# Designing a minibinder against alkaline shock protein 23

The target is bacterial alkaline shock protein 23: MADGKEYVSRPDELGNIHISEEVLAVIAAAAAMEVEGVGSLAANLGSDIAELLGGKKNLSKGIHIAVEEESIRVDVSLLIKYGYTIIDVAKEVQNAVYSAIENTSGLTVECVNVHVLGVAFDRDGKKAQ

The starting binder is: PPPDVLLKKSEKIIKKIIKILERFYEGYEFKLKYEGNNVYVYIYENGKLVRVFPLITVEEKNQ

This is the structural model for those sequences.
């Protein structure tokens, strides 16, 4: 009953605390965006192109939560700022997301997968405007 | 009557979540709403409700 649920279960002595996948995704997005070198979170190509044209904000853009038996898997899709090392940024994102979710929810994070889809150029020589 | 003990334990998690949301969404106001065993967050921008998220649901053991 884990698939299709919008919650992730955390066991407790008195039962279960079910934490919203939607909120966990927003927490992951916040943590990822605080990492130096992350330009933006990137959404899935097809549906996200339509969303950009429609102007709607997606608070968990680029985040996917997969529920395992006793843990979760987080997939983060992002663009890196020009001039940053992909591996270093990806590792920092992994650490930041891992820590944010476990510290807030107590859930076990099995892994954080970072997908670098490209480079954000908002800082590439544009300091001169 | 007050919520179950398990819902009360979840308040620690809820507080941590709200703290993160407040850091990420500077200038937003967050209000919690409890509906039985369900907790929702209402997010306001300049007094206007802009988002509602489910946060947490509790389930007591062997109900």
């Amino acid at each position: 009953m884990a698939d299709g649920k919008e919650y992730v279960s955390r066991p407790d002595e008195l039962g279960n605390i079910h934490i919203s996948e939607e909120v966990l995704a927003v927490i992951a997005a916040a943590a990822a965006m605080e990492v130096e070198g992350v330009g933006s979170l990137a959404a899935n190509l097809g549906s996200d192109i339509a969303e950009l044209l429609g102007g709607k904000k997606n608070l968990s853009k680029g985040i996917h939560i997969a529920v395992e038996e006793e843990s979760i898997r987080v997939d983060v899709s992002l663009l890196i700022k020009y001039g940053y090392t992909i591996i270093d940024v990806a590792k920092e994102v992994q650490n930041a997301v891992y820590s944010a979710i476990e510290n807030t929810s107590g859930l076990t994070v099995e892994c954080v997968n970072v997908h670098v889809l490209g480079v954000a150029f908002d800082r590439d020589g544009k300091k001169a405007q | 009557p007050p919520p179950d003990v398990l819902l009360k334990k979840s308040e620690k998690i809820i507080k941590k979540i709200i703290k993160i949301l407040e850091r990420f969404y500077e200038g937003y106001e967050f209000k919690l709403k409890y509906e039985g065993n369900n907790v929702y967050v209402y997010i306001y921008e300049n007094g206007k409700l802009v988002r509602v998220f489910p946060l947490i649901t509790v389930e007591e053991k062997n109900q």

All structures and binding effects described here are computed predictions, and none has been measured in an experiment.

## The binder's helix and third strand

Step 1. Variant Leu21→Arg has far lower predicted affinity for the target than the starting design, which remains the incumbent, or best design so far. Leu21, in the binder's helix, only grazes target Val26, yet with arginine there the binder cannot be placed on the target with confidence. A long, charged side chain is probably hard to accommodate beside this nonpolar residue.

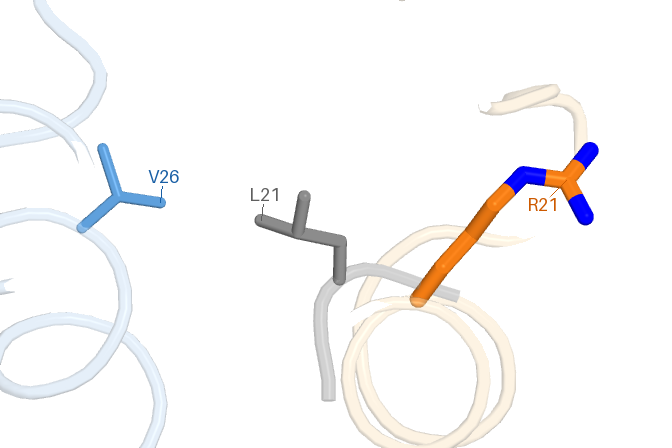
Leu21→Arg is laid onto the earlier design's pose near target Val26, with the old side chain gray, the new one orange and target residues blue. Dashes in these pictures mark polar contacts in a single prediction; some don't hold up in repeat predictions, and the text doesn't count them.

Step 2. Together, the Tyr25→Thr and Phe53→Asn substitutions reduce predicted affinity, and neither is kept. Tyr25, in a binder loop, rests against target Leu59, while Phe53, in the third strand, meets target Glu22 and Leu59. Threonine makes no lasting contact, and asparagine only brushes Glu22. Lost nonpolar packing is a likely cause, although the effects of the two substitutions cannot be separated.

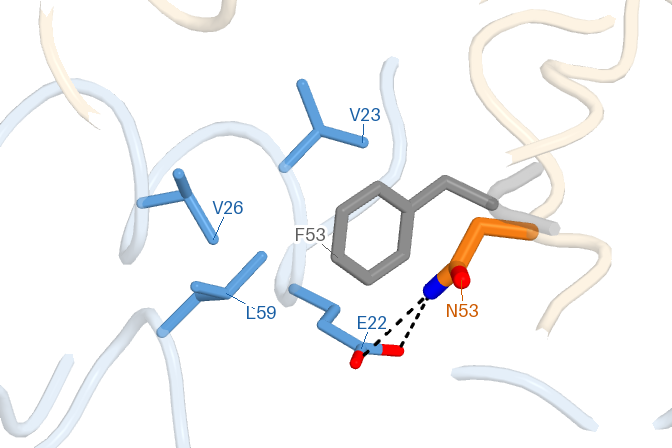
Phe53→Asn is shown with target Glu22, Val23, Val26 and Leu59.

Step 3. Once Ile56→Phe is in the sequence, affinity is expected to be lower, so isoleucine stays. From the binder's third strand, Ile56 lies against target Ile17 and Ile19, whereas the variant has no reliably modelled position on the target. Both side chains are hydrophobic, which suggests that the difficulty is the size or shape of the ring.

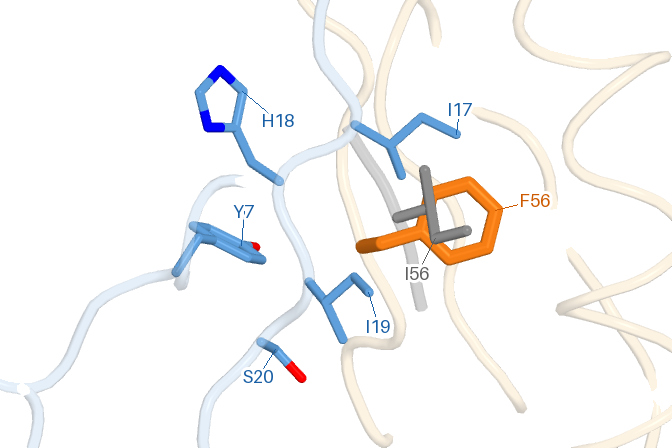
Ile56→Phe is shown with target Tyr7, Ile17, His18, Ile19 and Ser20.

Step 4. Variant Leu55→Met is similar to the incumbent in predicted affinity and is not adopted. Either residue at this strand position forms a backbone hydrogen bond with target Ser20 and leans on target Val23. The bond uses only main-chain atoms, and methionine apparently supplies much the same nonpolar surface as leucine.

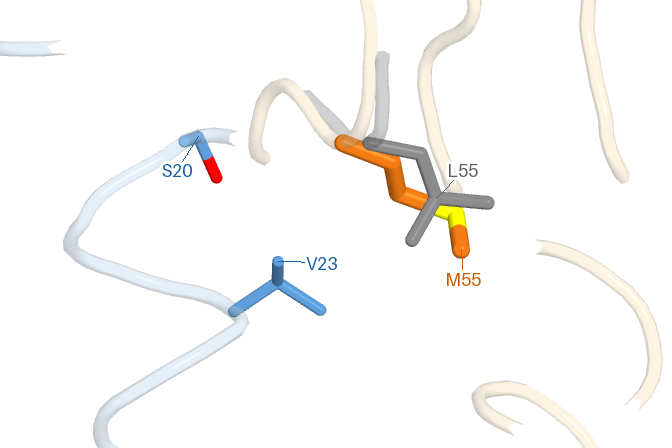
Leu55→Met is shown with target Ser20 and Val23.

Step 5. The Phe53→Tyr substitution enhances predicted affinity, and the variant becomes the incumbent. The ring keeps its contact with target Glu22 but exchanges target Leu59 for Val23 and Val26, while binder Phe24 takes up the contact with Leu59. The gain may come from fuller coverage of this hydrophobic patch on the target's helix.

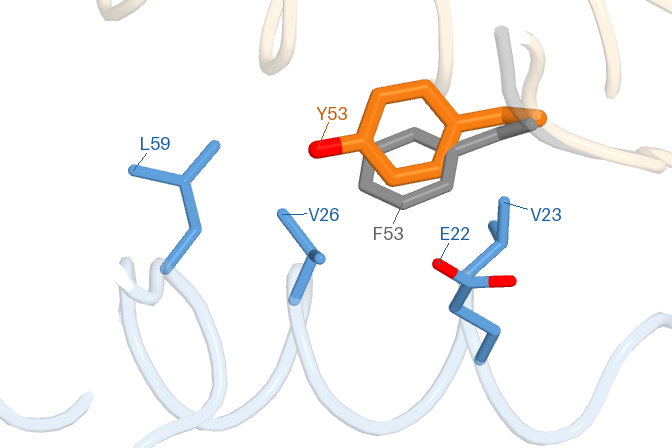
Phe53→Tyr is shown with target Glu22, Val23, Val26 and Leu59.

## The helix beside target Asn103 and Thr104

Step 6. With Lys16→His in the sequence, affinity is predicted to fall, and the incumbent stands. Lys16, in the binder's helix, hydrogen-bonds to the backbone of target Asn103 and lies along target Thr104. Histidine keeps the Thr104 contact but loses the bond, plausibly because it is too short. Elsewhere, binder Tyr53 gains contact with target Leu59, and binder Pro54 loses its packing against target Ser20.

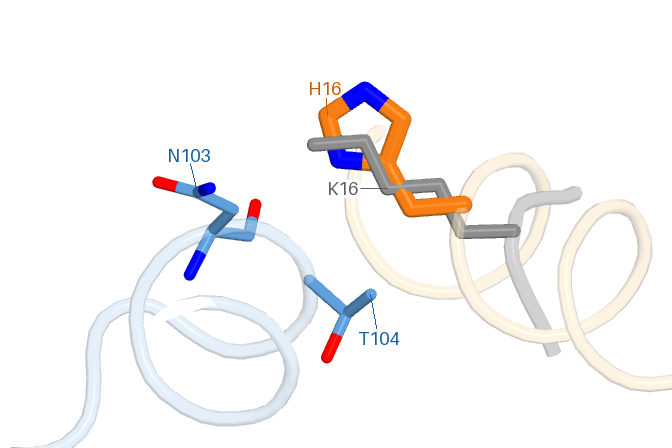
Lys16→His is shown with target Asn103 and Thr104.

Step 7. Variant Lys16→Ile has lower predicted affinity than the incumbent, so lysine is retained. Isoleucine also touches target Thr104, but its side chain cannot hydrogen-bond to target Asn103, and binder Pro54 again loses its packing against target Ser20. Taken together, the two replacements suggest that this position benefits from a donor on a long, flexible arm.

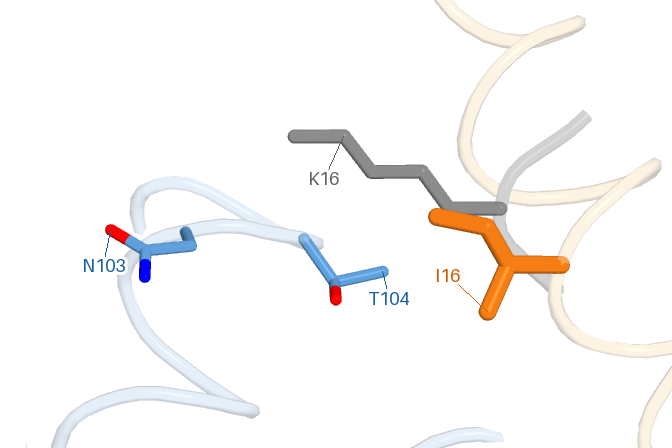
Lys16→Ile is shown with target Asn103 and Thr104.

## The paired strand and the adjoining helix face

Step 8. The Pro54→Thr substitution is roughly neutral for predicted affinity and is not carried forward. Threonine preserves this strand position's backbone hydrogen bond to target Ser20 but lacks proline's packing against that residue. Meanwhile, binder Arg23 settles against target Glu34. These small changes may offset each other or simply matter little.

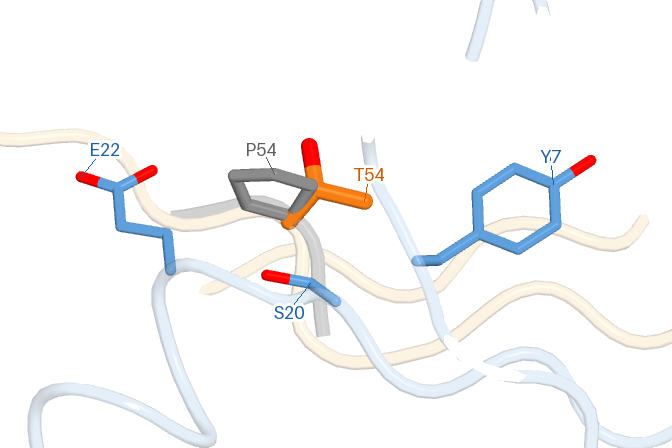
Pro54→Thr is shown with target Tyr7, Ser20 and Glu22.

Step 9. Once Ser10→Ala and Tyr53→Ile are both present, predicted affinity is essentially unchanged, and the incumbent stays. In the binder's helix, Ala10 sits against target Ile17, which serine only skims. Binder Ile53 retains target Glu22 and Val23 but gives up Val26, now reached by binder Tyr25, and binder Phe24 loses target Leu59. Position 53 seems able to do without a ring, although one substitution could be masking the other.

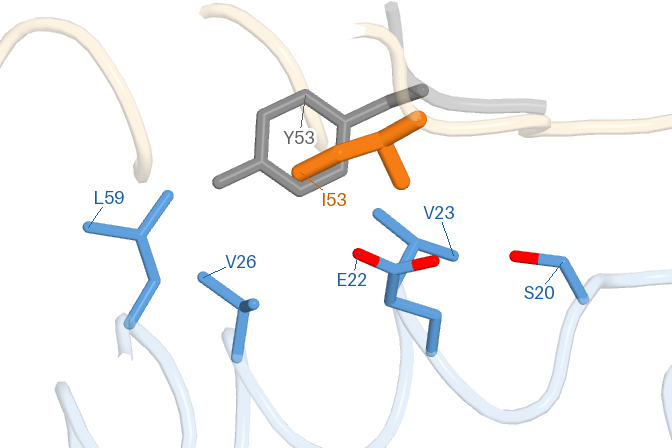
Tyr53→Ile is shown with target Ser20, Glu22, Val23, Val26 and Leu59.

Step 10. Variant Ile56→Val has about the same predicted affinity as the incumbent and does not replace it. Binder Ile56 rests on target Ile19, while the shorter valine makes only glancing contact with target Tyr7, Ile17 and His18. Read alongside step 3, this suggests that the site tolerates a small loss of volume better than a bulky ring.

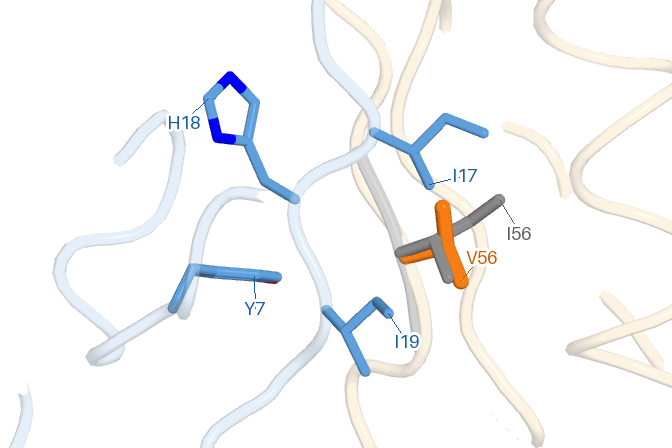
Ile56→Val is shown with target Tyr7, Ile17, His18 and Ile19.

Step 11. The Glu59→Asp substitution has little effect on computed affinity, so glutamate remains. Both residues pair the binder's strand with the backbone of target Asn16 and hydrogen-bond to target His18. Aspartate adds further hydrogen bonding to Asn16, and binder Val58 gains contact with target Ile17. Extra polar contacts need not help, perhaps because they replace comparable bonds to water.

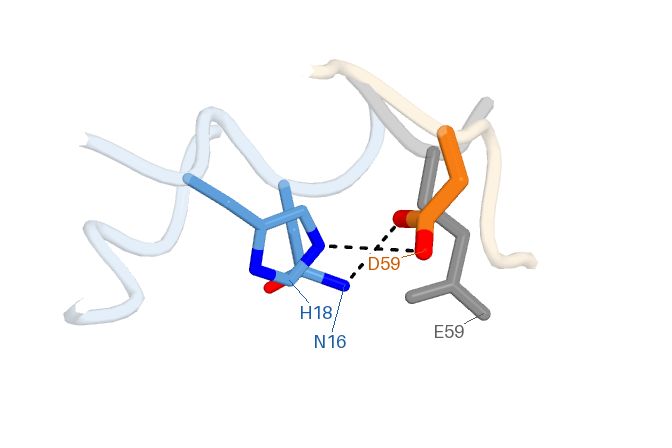
Glu59→Asp is shown with target Asn16 and His18.

Step 12. With Tyr53→Lys in place, affinity is expected to be lower, and the variant is set aside. Tyrosine covers target Glu22, Val23 and Val26, whereas lysine scarcely reaches Glu22 and forms no salt bridge despite its opposite charge. Binder Pro54 also loses its packing against target Ser20. As with asparagine in step 2, a strongly polar side chain appears to be a poor exchange for hydrophobic surface here.

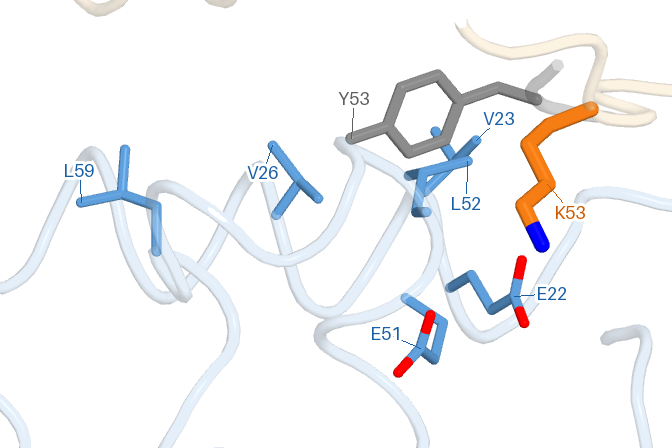
Tyr53→Lys is shown with target Glu22, Val23, Val26, Glu51, Leu52 and Leu59.

Step 13. Variant Ile17→Arg falls far below the incumbent in predicted affinity and is discarded. The binder's Ile17 projects from its helix onto target Val23, and the arginine variant yields no dependable arrangement of the complex. The likely reason echoes step 1: burying a large charged group among nonpolar side chains strips it of water and offers little in return.

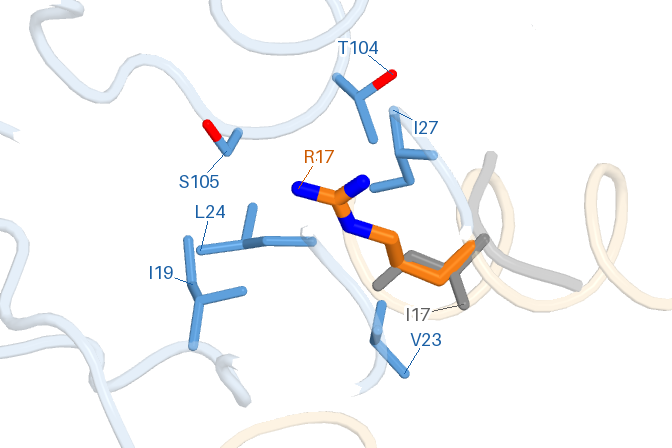
Binder Ile17→Arg is laid onto the earlier design's pose among target Ile19, Val23, Leu24, Ile27, Thr104 and Ser105.

## The strand beside target Glu22

Step 14. The Tyr53→Leu substitution raises predicted affinity and gives a new incumbent. Leucine holds on to target Glu22 and Val23 but lacks tyrosine's contact with Val26, so the contacts alone do not explain the gain. The variants tried here are consistent with a preference for a largely hydrophobic side chain, and leucine's shape may simply fit more comfortably.

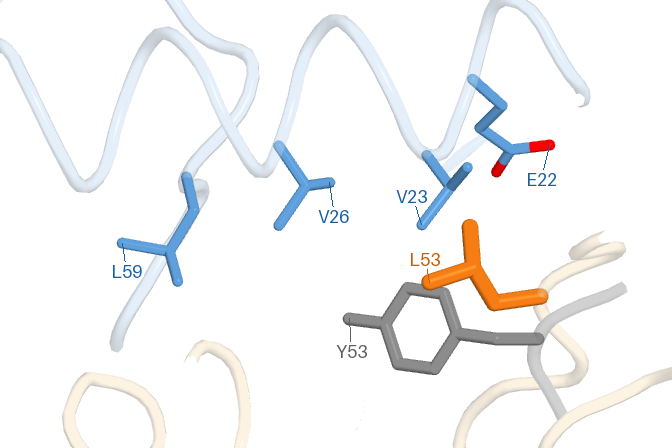
Tyr53→Leu is shown with target Glu22, Val23, Val26 and Leu59.

Step 15. Once Pro54→Ala is in the sequence, predicted affinity is higher, and alanine joins Leu53 in the incumbent. The position loses its packing against target Ser20, but its backbone now hydrogen-bonds to target Glu22 as well as Ser20. Elsewhere, binder Tyr40 meets and hydrogen-bonds to target Asp3, binder Glu45 forms a salt bridge with target Lys57, and binder Ser10 loses target Ile17.

Alanine has the backbone NH that proline lacks, which could account for the new bond to Glu22. Threonine has one too, however, and brings no gain in step 8, so alanine's small size or the neighbouring Leu53 may also matter.

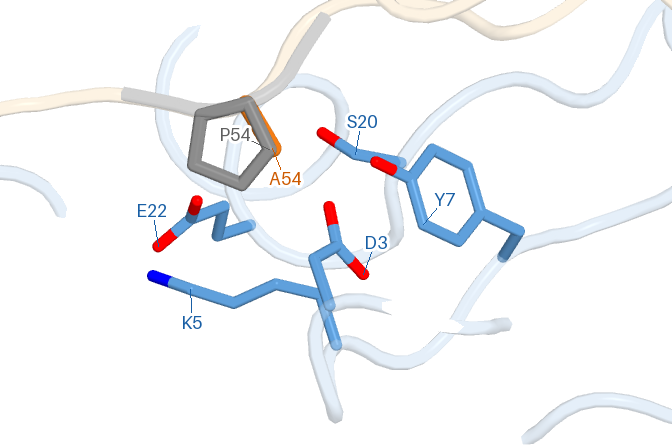
Pro54→Ala is shown with target Asp3, Lys5, Tyr7, Ser20 and Glu22.

## The surface around target Ile17 and Ile19

Step 16. The variant combining Ile13→Met and Phe30→Leu has far higher predicted affinity and becomes the incumbent. In the binder's helix, Ile13 makes only faint contact with target Arg10, Ile17, Ile19, Thr104 and Ser105, whereas methionine nestles against Ile19 and Ser105. Position 30, in the binder's first strand, has no persistent target contact before or after.

The wider interface also shifts. Binder Leu21 and Phe24 close onto target Val26, and the backbone of binder Val52 hydrogen-bonds to target Lys5. Binder Ile17, Phe24 and Glu45 lose their contacts with target Val23, Met33 and Lys57, respectively. Flexible methionine may reach where isoleucine cannot, and Leu30 may adjust the binder's own packing, but neither is tested alone, so the credit belongs to the pair.

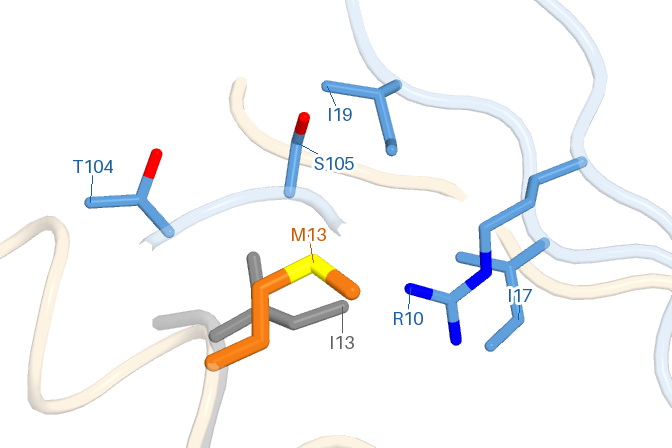
Ile13→Met is shown with target Arg10, Ile17, Ile19, Thr104 and Ser105.

Step 17. The Val58→Trp substitution reduces predicted affinity and is not kept. Despite its size, tryptophan at this strand position only brushes target Asn16 and Ile17, as valine does, and binder Leu6 loses contact with target Asp12. The ring may disturb nearby packing without adding useful contact of its own.

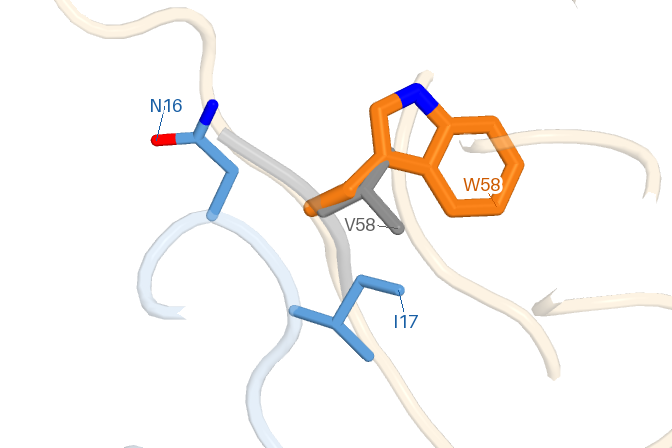
Val58→Trp is shown with target Asn16 and Ile17.

## The interface as a whole

The best design carries Ile13→Met, Phe30→Leu, Phe53→Leu (by way of tyrosine) and Pro54→Ala. Its predicted affinity is far higher than that of the starting binder, and its interface is modelled with confidence.

Its sequence is: PPPDVLLKKSEKMIKKIIKILERFYEGYELKLKYEGNNVYVYIYENGKLVRVLALITVEEKNQ

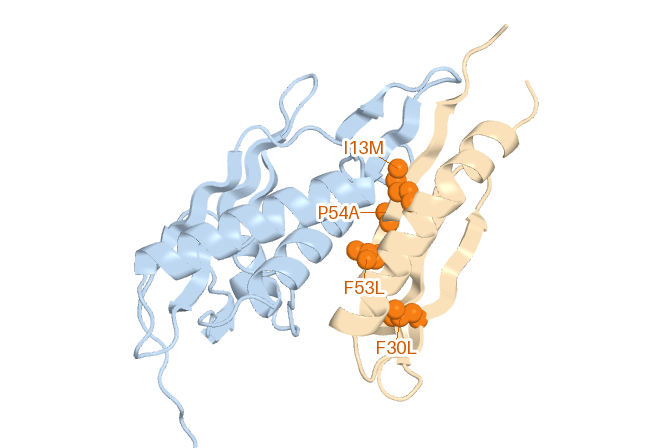
The whole final complex shows the target in pale blue and the binder in pale orange, with side chains that differ from the start as orange spheres.

The predictions favour a binder that pairs a strand with the target's strand and lays a helix over the adjoining hydrophobic surface. Binder positions 55, 57 and 59 supply the backbone pairing with target Ser20, His18 and Asn16. Along this strand, the preferred choices are leucine at 53, alanine at 54 and a modest aliphatic residue at 56. Leucine or methionine serves at 55, and either acidic residue at 59.

On the binder's helix, the favoured design presents nonpolar side chains at 6, 13, 17, 20, 21 and 24, with Met13 accompanied by Leu30 in the first strand. Lysine is preferred at 16, where it reaches the backbone of target Asn103. Binder Lys9, Arg23 and Arg51 form modelled salt bridges with target Asp12, Glu34 and Glu22, although no step tests their value. The predictions disfavour bulky aromatic rings at 56 and 58, strongly polar residues at 53 and, above all, arginine at 17 or 21.